# An antibody interface on a Streptomyces PRC-barrel protein

The surface covered by this antibody Fv lay across several strands of a PRC-barrel domain containing protein from Streptomyces, and took in the adjoining loops and an acidic stretch of helix. In the starting design, the light chain met the helix and one strand edge, while the heavy chain covered a neighbouring patch of polar, charged and aromatic side chains.

Target sequence: MSDSSRGQAPHGTAPPDAAEAKVDDLGVGALVVDESRQRLGRIMGCYLSRVHLRPPQGGTEWQVSPEYVRPARPEEIVSVPSQTRGRTS

Starting design: VH: EVKLEESGGGLVQPGGSMKLSCATSGFTLSDYIMDWVRQSPEKGLEWVAEIDSKDNRGATYYAESVKGRFTISRDDSKRRVYLQMNTLRAEDTGIYYCTGNTNIDYPFAYWGQGTLVTVSA VL: DVVMTQTPLSLPVSLGNQASISCRSSQSLSKFSPTPQRHWYLQKPGQSPKLLIYKVSNRFSGVPDRFSGSGSGTDFTLKISRVEAEDLGVYFCSQVTSSSLTFGSGTKLEIK

Here is the predicted structure of the unmutated complex.
Amino acid sequence: MSDSSRGQAPHGTAPPDAAEAKVDDLGVGALVVDESRQRLGRIMGCYLSRVHLRPPQGGTEWQVSPEYVRPARPEEIVSVPSQTRGRTS
Amino acid sequence: EVKLEESGGGLVQPGGSMKLSCATSGFTLSDYIMDWVRQSPEKGLEWVAEIDSKDNRGATYYAESVKGRFTISRDDSKRRVYLQMNTLRAEDTGIYYCTGNTNIDYPFAYWGQGTLVTVSA
Amino acid sequence: DVVMTQTPLSLPVSLGNQASISCRSSQSLSKFSPTPQRHWYLQKPGQSPKLLIYKVSNRFSGVPDRFSGSGSGTDFTLKISRVEAEDLGVYFCSQVTSSSLTFGSGTKLEIK
């Protein structure tokens, strides 16, 4: 069994799943940035050790490794598109 | 038409190695999440490994039972997905299916016909 | 780990009758994975599995409307309102949790 945490892994070595820890810390529904894509999203949960995100106005979800997820800054939230005109995915 | 065709299975001794290949057509492989799922009479269906789309940098994930022994990879230019299996054990015996999808709402949307791997002395 | 218990293991049914297959998870949804990732697959004789129902109740493309899924908590159910010969095979449930993916043991649907 390999141990990817020895100096190359982006996540910690603790028994708790890194994606669970990220979701526990930030919360389901939190606005975050996926830094691997530079894309704003809303946390929907984690599945198979990946964080699932949805566009803030709704639409197709995507997944991302937890090390790329950080809270959105206030200036990043202000740019969220309006949902008053309907949305499509 | 989405098509997935596995190959490379066969008989192998315990402790041996084998590389499975999945030829894909009818879709843009780099957009797809691809998995290997295996089936045996003893354990039924088991998820084995996943490789994410190019947008997620081809991140890989493994079931605990194969971690450190199996490696999933993709070559989008050749339209193939691979499963390198090392340190094989009798309990790795089964039919190995290549699967794919583009929407994380429904894993294993498309399946190949499978290739049989038998690990026996 | 999550265990998926399917009942019954074998289900003989007359053509045209309703069939109902149950799946029970050993754990309820966690706070980390609140959207149910619970799916149903059919493996017809001699074929690989095919997706029928995803996320509890959504039919995959091309699946007839006689198939329906439901469930809450630890229990979820697949119903076939009018069984046809093409529905024969083994039905598998699955669940994706925050850290694992598990399939049920299967239910064999047989025509009497």
């Amino acid at each position: 069994m390999s141990d990817s945490s020895r100096g190359q892994a982006p996540h910690g070595t603790a028994p708790p799943d890194a994606a669970e820890a990220k979701v526990d810390d930030l919360g389901v529904g939190a606005l975050v940035v996926d830094e691997s894509r530079q894309r704003l999203g809303r946390i929907m949960g984690c599945y198979l050790s990946r964080v699932h995100l949805r566009p803030p106005q709704g639409g197709t979800e995507w997944q991302v490794s937890p090390e790329y997820v950080r809270p959105a800054r206030p200036e990043e939230i202000v740019s969220v598109p309006s949902q008053t005109r309907g949305r499509t995915s | 038409e989405v098509k997935l065709e596995e190959s490379g299975g066969g008989l192998v001794q315990p402790g041996g190695s084998m590389k499975l290949s999945c030829a894909t057509s009818g879709f843009t492989l780099s957009d797809y999440i691809m998995d290997w799922v295996r089936q045996s009479p003893e354990k039924g269906l088991e998820w084995v490994a996943e490789i994410d789309s190019k947008d997620n940098r081809g991140a890989t994930y493994y079931a605990e039972s194969v971690k450190g022994r199996f490696t999933i990879s993709r070559d989008d230019s050749k339209r193939r997905v691979y499963l390198q299996m090392n340190t094989l054990r009798a309990e790795d015996t089964g039919i190995y299916y290549c699967t794919g999808n583009t929407n994380i709402d429904y894993p294993f949307a498309y399946w190949g016909q499978g290739t049989l791997v038998t690990v026996s002395a | 780990d999550v265990v998926m218990t399917q009942t019954p293991l074998s289900l003989p049914v007359s053509l045209g009758n309703q069939a109902s297959i149950s799946c029970r998870s050993s754990q309820s949804l966690s706070k980390f994975s609140p959207t149910p990732q619970r799916h149903w697959y059919l493996q017809k004789p001699g074929q690989s599995p095919k997706l029928l129902i995803y996320k509890v109740s959504n039919r995959f493309s091309g699946v007839p409307d006689r198939f329906s899924g439901s469930g809450s908590g630890t229990d979820f159910t697949l119903k076939i309102s009018r069984v046809e010969a093409e529905d024969l095979g083994v039905y598998f449930c699955s669940q994706v949790t925050s850290s694992s993916l598990t399939f049920g043991s299967g239910t064999k649907l047989e025509i009497k």

All structures and effects on binding described here came from computation, and none was measured. Residues are numbered sequentially along each chain, without an antibody numbering scheme. Binder residues are marked heavy or light, and all others belong to the target. At each step, a script made one or more replacements in the parent, meaning the best design so far, and the variant was compared with that parent.

## CDR-L1 at the helix, CDR-H3 on the strands

Step 1 made the replacement light F32E in CDR-L1, and the variant was far inferior by the score. In the parent, light Phe32 rested against Glu20, Val23 and Asp24 of the target helix, and its backbone hydrogen-bonded to that of Cys46. The variant could not be placed reliably on the target, so its contacts were unknown. A likely explanation was that glutamate both removed a nonpolar surface and brought negative charge to an already acidic patch. The parent was kept.

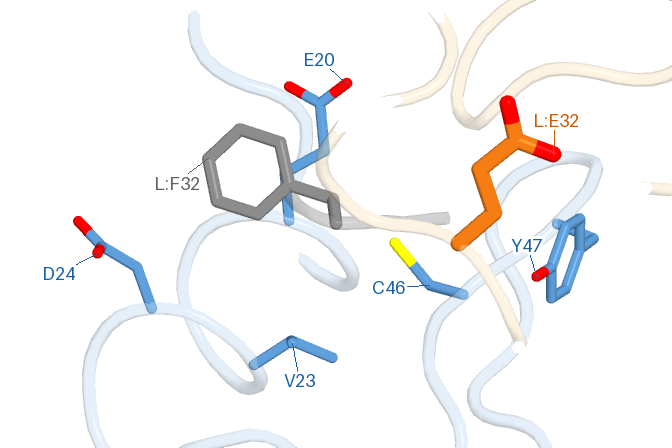
Light F32E, with the variant laid onto the parent's pose, showing the old side chain in gray, the new one in orange, and target Glu20, Val23, Asp24 and Cys46 in blue. Here and below, any dashes link polar atoms that lie close in one sampled model; some don't hold up in repeat predictions, and the text doesn't count them.

Light F32M, in step 2, scored about level with the parent and was not adopted. Methionine still lay against target Val23 and Asp24 and kept the backbone bond to Cys46, although it no longer packed against Glu20. Nearby, light Ser33 gained hydrogen bonds with Cys46 and Tyr47, while heavy Asn56 lost its bond to Arg37. An aromatic ring thus appeared dispensable when another sizeable nonpolar side chain covered the helix.

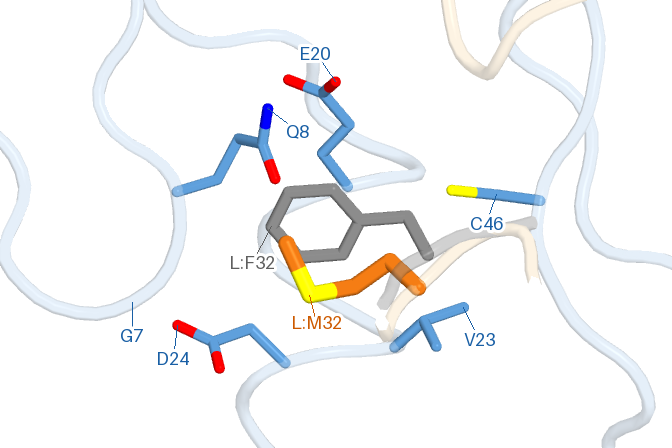
Light F32M beside target Glu20, Val23, Asp24 and Cys46.

Step 3 combined heavy D55A + I104F, giving what was expected to be a weaker binder. In CDR-H2, heavy Asp55 had only grazed target Arg37, and alanine settled against it. In CDR-H3, heavy Ile104 had fitted against His52, Glu61, Trp62 and Gln63, of which phenylalanine retained only His52, though heavy Asn103 picked up a contact with Thr60. The rigid ring may have fitted this surface poorly, but the effects of the two replacements could not be separated. Both were dropped.

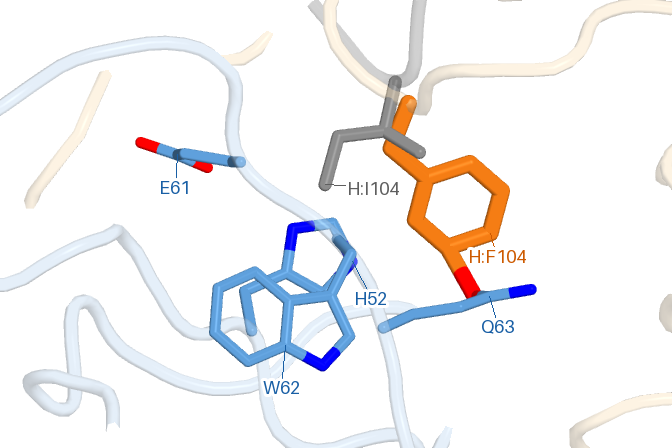
Heavy I104F with target His52, Glu61, Trp62 and Gln63.

With light P34Y in step 4, the design was inferior by the score, and the parent stayed. Light Pro34 had touched target Val28, and tyrosine reached both Val28 and Met44. Light Phe32 also gained packing against Cys46, while the bond from heavy Asn56 to Arg37 disappeared. Proline restricts the backbone, so its value may have lain in shaping CDR-L1, a role that a broader contact would not replace.

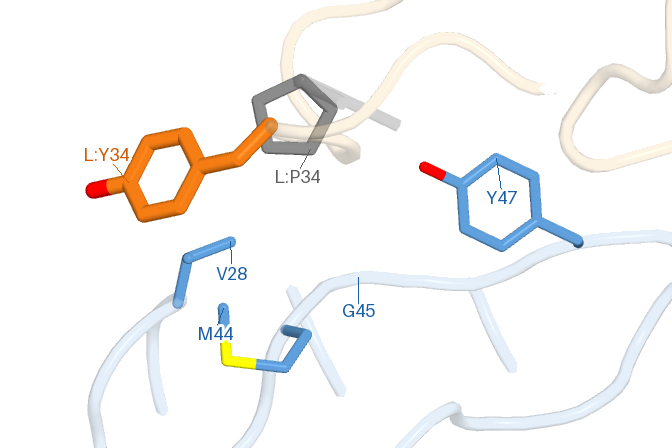
Light P34Y near target Val28, Met44, Gly45 and Tyr47.

Step 5 paired light F32N + P34I, and the prediction was for a weaker binder. Light Asn32 hydrogen-bonded to target Glu20 and Asp24, where phenylalanine had packed, and preserved the contacts with Val23 and the Cys46 backbone. Light Ile34 lost proline's contact with Val28 and only brushed Tyr47. New hydrogen bonds on an exposed surface often gain little because they replace bonds to water, but either replacement could have caused the decline. Neither was retained.

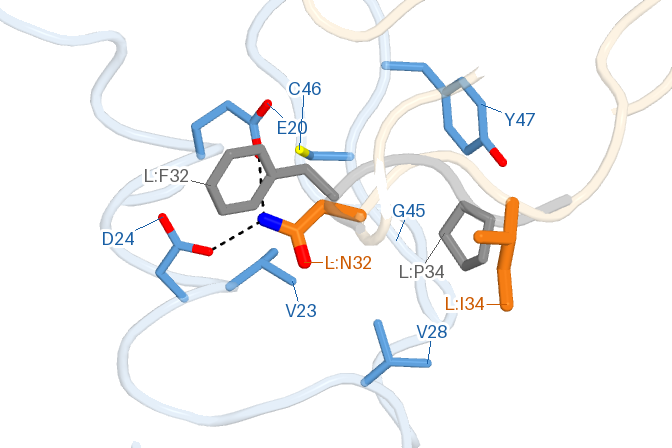
Light F32N + P34I with target Glu20, Val23, Asp24, Val28, Cys46 and Tyr47.

In step 6, light S33R + S100G proved far inferior by the score and was discarded. Light Ser33 had sat against target Tyr47, while light Ser100 in CDR-L3 had made only marginal contact with Leu48. No dependable bound arrangement emerged for the variant. Arginine might have crowded the strand edge, or glycine might have loosened CDR-L3, but neither was tested alone.

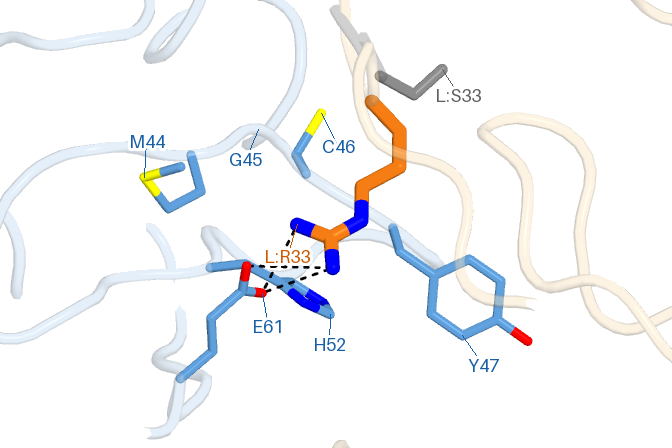
Light S33R with target Met44, Gly45, Cys46, Tyr47, His52 and Glu61.

## Around target Tyr47, Leu48 and His52

Step 7 introduced light V96Y in CDR-L3, with essentially no change in the score. Tyrosine lay against target Tyr47 and Leu48, just as valine had. The position evidently had room for a ring, but the extra bulk found no new partner, and valine stayed in the parent.

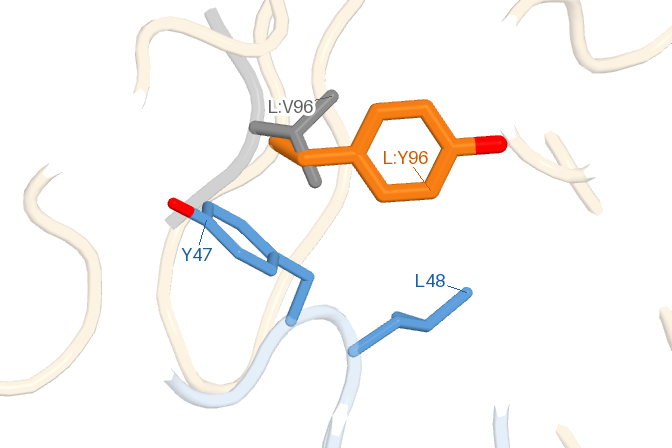
Light V96Y against target Tyr47 and Leu48.

Light S99T, in step 8, was expected to give a stronger binder and became the new parent. Light Ser99 had only skimmed target Asp17, Glu20, Leu48 and Ser49, whereas threonine packed against Asp17 and Glu20. Threonine adds a methyl group while keeping the hydroxyl, so it plausibly filled a little space without losing compatibility with these acidic neighbours. The gain came despite the loss of the hydrogen bond between heavy Asn56 and target Arg37.

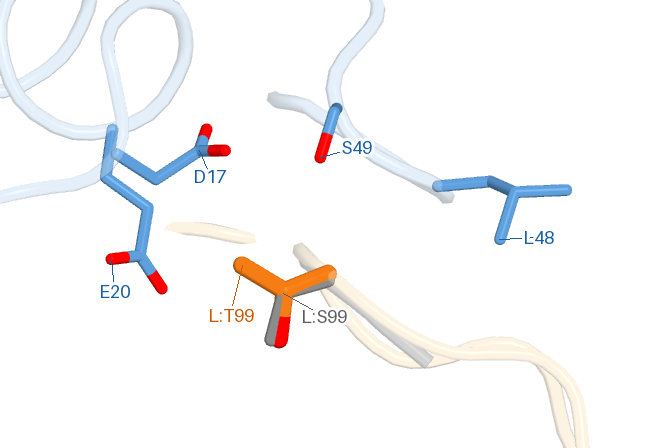
Light S99T among target Asp17, Glu20, Leu48 and Ser49.

Step 9 placed light T35L in CDR-L1, and the result was inferior by the score. Both threonine and leucine hydrogen-bonded to target Tyr47 through their own backbone. Across the interface, heavy Asn56 gained packing against Arg37, and heavy Arg57 exchanged a contact with Tyr68 for a bond to the Ser36 backbone. These contacts did not explain the decline. Threonine was retained.

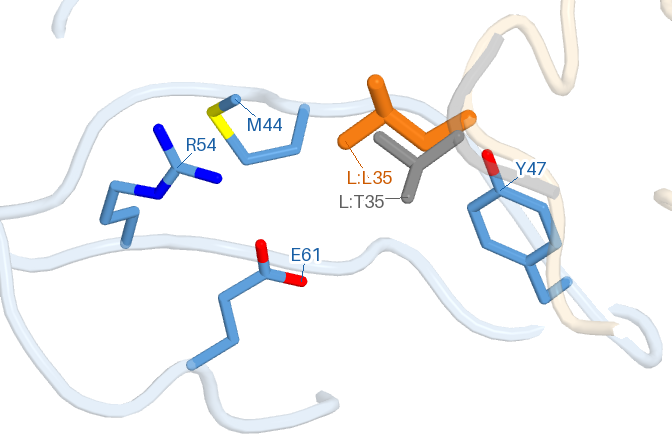
Light T35L near target Met44, Tyr47, Arg54 and Glu61.

For heavy I104Y, in step 10, a weaker binder was expected, so the parent was unchanged. Tyrosine kept isoleucine's packing against target Trp62 and Gln63 but gave up His52 and Glu61. With the rest of CDR-H3 as it stood, a long, flat ring seemed to match this patch less well than a compact, branched side chain.

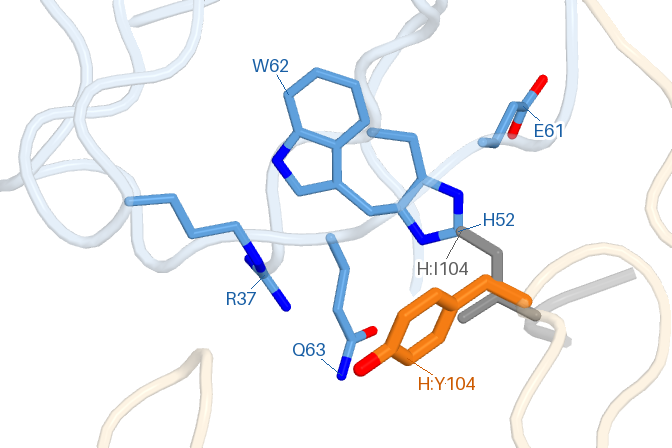
Heavy I104Y with target Arg37, His52, Glu61, Trp62 and Gln63.

Step 11 tested light S98L in CDR-L3, which was inferior by the score and was set aside. Leucine preserved the backbone bonds to target Leu48 and Ser49 and the packing against Glu20 and Cys46, and it also reached Asp17. It could not, however, replace serine's hydrogen bond to Glu20, which suggested that this carboxylate was better served by a polar partner.

Other contacts shifted too. Heavy Asp52 gained a salt bridge to Arg50, and light Ser33 a bond to the Cys46 backbone. Light Lys31 lost its salt bridge to Asp24, and the hydrogen bonds from heavy Glu50 to Gln63 and heavy Tyr61 to Ser65 were broken.

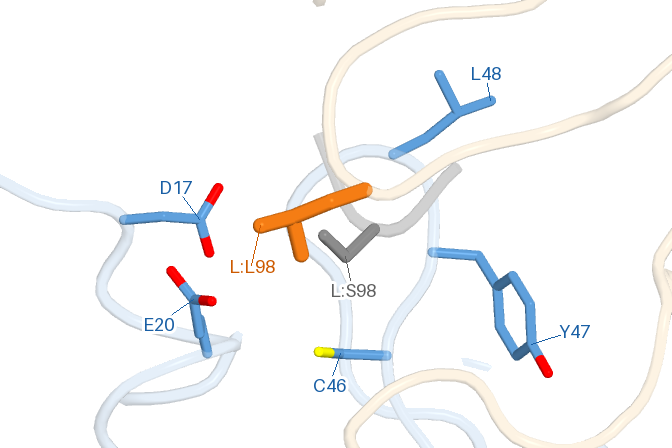
Light S98L beside target Asp17, Glu20, Cys46 and Leu48.

Heavy I104L, in step 12, left the expected binding about where it was. Like isoleucine, leucine contacted target His52, Glu61, Trp62 and Gln63, consistent with the two similarly sized aliphatic side chains being interchangeable here. Heavy Asn56 recovered its bond to Arg37, and light Val96 lost its packing against Leu48. The parent kept isoleucine.

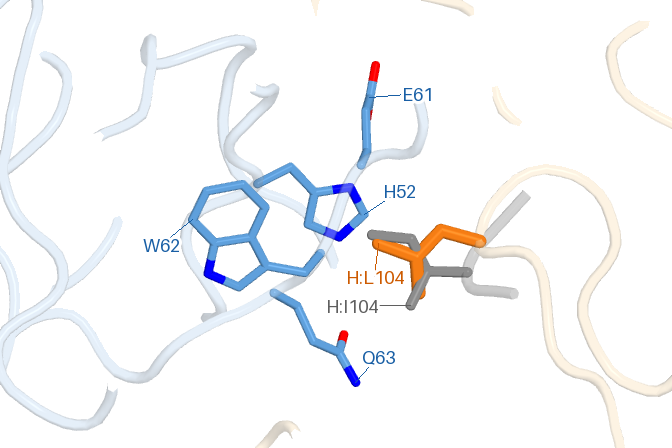
Heavy I104L against target His52, Glu61, Trp62 and Gln63.

## The heavy loops near target Gln63, and CDR-L3 near Glu20

Step 13 made heavy N56G in CDR-H2, and the variant was superior by the score. In the parent, heavy Asn56 lay against target Val64. Glycine gave up that contact and scarcely reached Arg37, but the adjacent heavy Asp55 now formed a salt bridge with that arginine. Glycine permits backbone angles that are difficult for most residues, and it may have let the loop present the aspartate more favourably. The replacement was carried forward alongside light S99T.

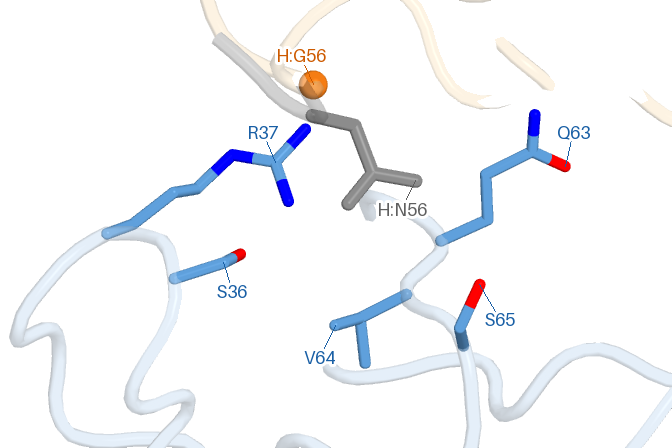
Heavy N56G near target Ser36, Arg37, Gln63, Val64 and Ser65.

Step 14 applied heavy I104Y + light T35L to this parent, yielding a variant expected to be a weaker binder. Heavy Tyr104 packed against target His52, Trp62 and Gln63 and hydrogen-bonded to Gln63, but lacked isoleucine's contact with Glu61. Light Leu35 maintained the backbone bond to Tyr47. Elsewhere, light Lys55 came close to the similarly charged Arg54, and heavy Asp55 lost packing against Arg37. Each replacement had been unfavourable in the previous parent, and the pair was also rejected.

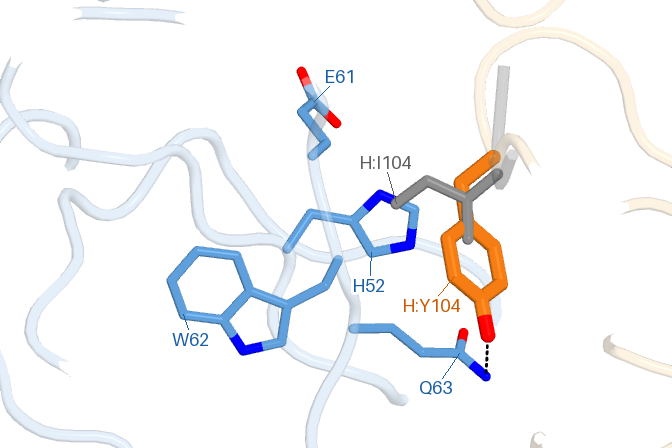
Heavy I104Y beside target His52, Glu61, Trp62 and Gln63.

Heavy I104Y alone, in step 15, was inferior to the same parent by the score and was not kept. Tyrosine contacted target His52 and hydrogen-bonded to Gln63 while packing against it, but isoleucine's contacts with Glu61 and Trp62 were gone. The added polar bond apparently did not make up for the reduced packing.

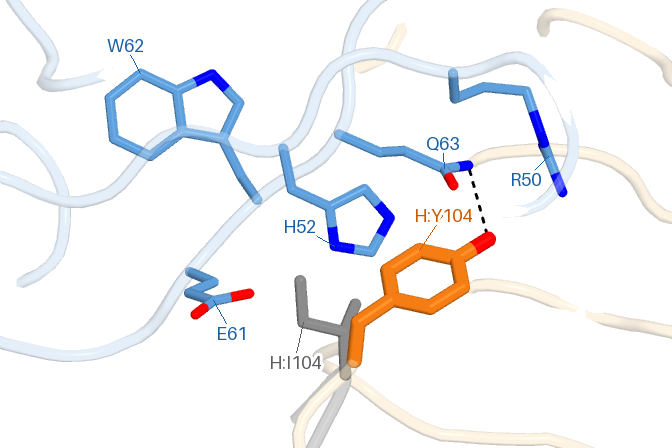
Heavy I104Y with target Arg50, His52, Glu61, Trp62 and Gln63.

In step 16, heavy D52S in CDR-H2 produced a predicted weaker binder. Heavy Asp52 had hydrogen-bonded to target Gln63, which serine hardly touched. Serine can form hydrogen bonds too, but it was probably too short to make this one. Aspartate remained in place.

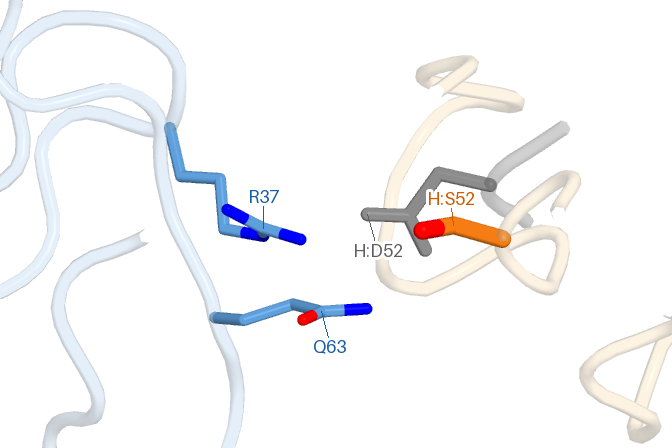
Heavy D52S near target Arg37 and Gln63.

Step 17 joined heavy I104Y + P107Y in CDR-H3, and the variant was superior by the score, becoming the parent. Heavy Tyr104 gave up isoleucine's contacts with target His52 and Glu61, stayed against Trp62 and Gln63, and hydrogen-bonded to Arg37. Neither proline nor tyrosine at heavy position 107 made a persistent contact with the target, yet the neighbouring heavy Tyr106 gained packing against Tyr47 and Leu48. Heavy Asp105 also no longer sat close to the negative charge of Glu61. Packing against Arg37 passed from heavy Asp55 to heavy Arg57.

Because heavy I104Y alone had been unfavourable in this same parent, adding heavy P107Y accounted for the reversal. Replacing the proline probably allowed CDR-H3 to take a different shape. Heavy P107Y was never tried alone, so whether the gain needed both tyrosines remained unknown.

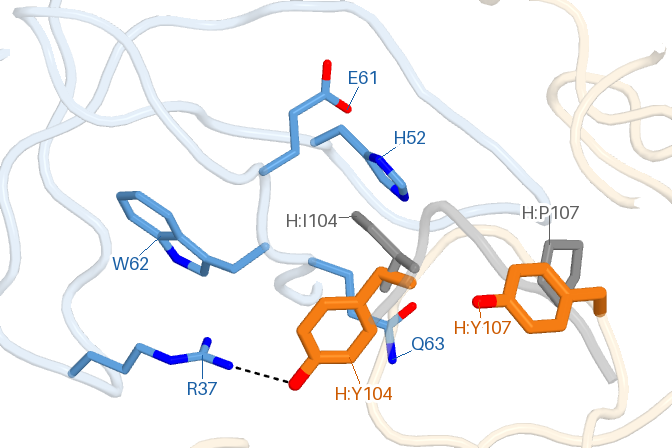
Heavy I104Y + P107Y with target Arg37, His52, Glu61, Trp62 and Gln63.

Light S98R, in step 18, was roughly equal to the parent by the score and was not taken forward. Arginine replaced serine's hydrogen bond to target Glu20 with a salt bridge and kept the backbone bonds to Leu48 and Ser49, but no longer packed against Cys46. Heavy Tyr61 gained contact with Gln63, and light Ser33 bonded to the Cys46 backbone. Meanwhile, light Lys31 lost its salt bridge to Asp24, and packing was lost between light Phe32 and Cys46 and between heavy Trp47 and Leu48. The gains and losses appeared to cancel.

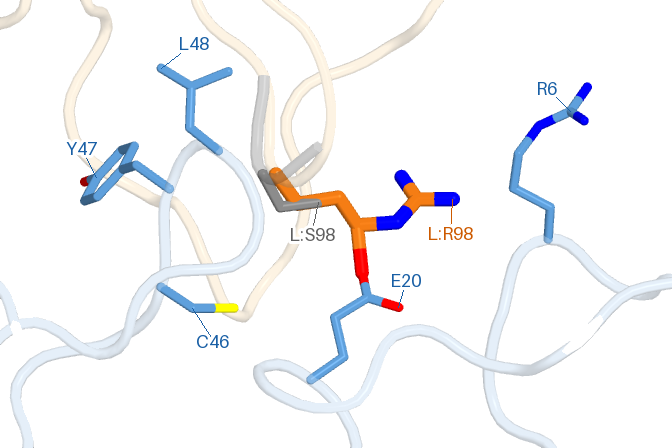
Light S98R, with the parent laid onto the variant's pose, beside target Arg6, Glu20, Cys46, Tyr47 and Leu48.

## The whole interface

The best design overall came from step 17 and carried light S99T + heavy N56G + heavy I104Y + heavy P107Y. It was far superior to the starting design by the score, and its interface was predicted with confidence.

Final design: VH: EVKLEESGGGLVQPGGSMKLSCATSGFTLSDYIMDWVRQSPEKGLEWVAEIDSKDGRGATYYAESVKGRFTISRDDSKRRVYLQMNTLRAEDTGIYYCTGNTNYDYYFAYWGQGTLVTVSA VL: DVVMTQTPLSLPVSLGNQASISCRSSQSLSKFSPTPQRHWYLQKPGQSPKLLIYKVSNRFSGVPDRFSGSGSGTDFTLKISRVEAEDLGVYFCSQVTSTSLTFGSGTKLEIK

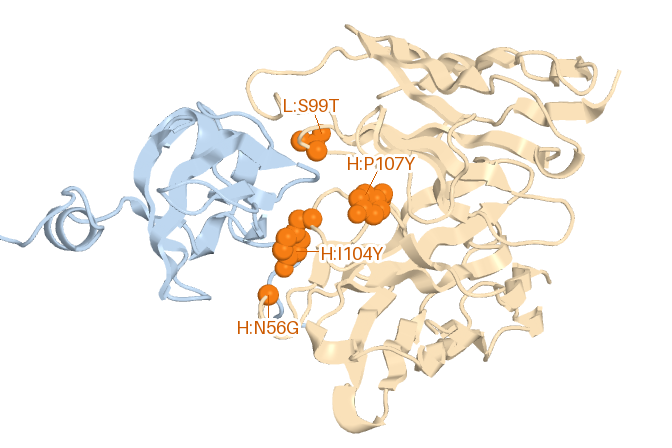
The whole final complex, with the target in pale blue, the binder in pale orange and the side chains that differ from the start as orange spheres.

On the light chain, the predictions favoured an interface built on backbone hydrogen bonds from light positions 32, 35, 97 and 98 to the target stretch from Cys46 to Ser49, with light Leu101 and heavy Trp47 against Leu48. The helix was best covered by a large nonpolar side chain, phenylalanine or methionine, at light 32, beside the salt bridge from light Lys31 to Asp24. Target Glu20 was suited by a hydrogen-bond donor, serine or arginine, at light 98 and by threonine at light 99. Light 96 accepted valine or tyrosine.

On the heavy chain, the favoured designs kept heavy Glu50 paired with target Arg50 and heavy Asp52 bonded to Gln63, with glycine at heavy 56 next to an aspartate that engaged Arg37. Heavy 104 preferred isoleucine or leucine while heavy Pro107 was present, but the best prediction had tyrosine at both positions, with heavy Tyr106 lying against Tyr47, Leu48 and His52.

The predictions argued most strongly against glutamate at light 32 and the light S33R + S100G pair. They also disfavoured the tested replacements of light Pro34, leucine at light 35 or 98, serine at heavy 52, and an aromatic ring at heavy 104 without the accompanying replacement at heavy 107.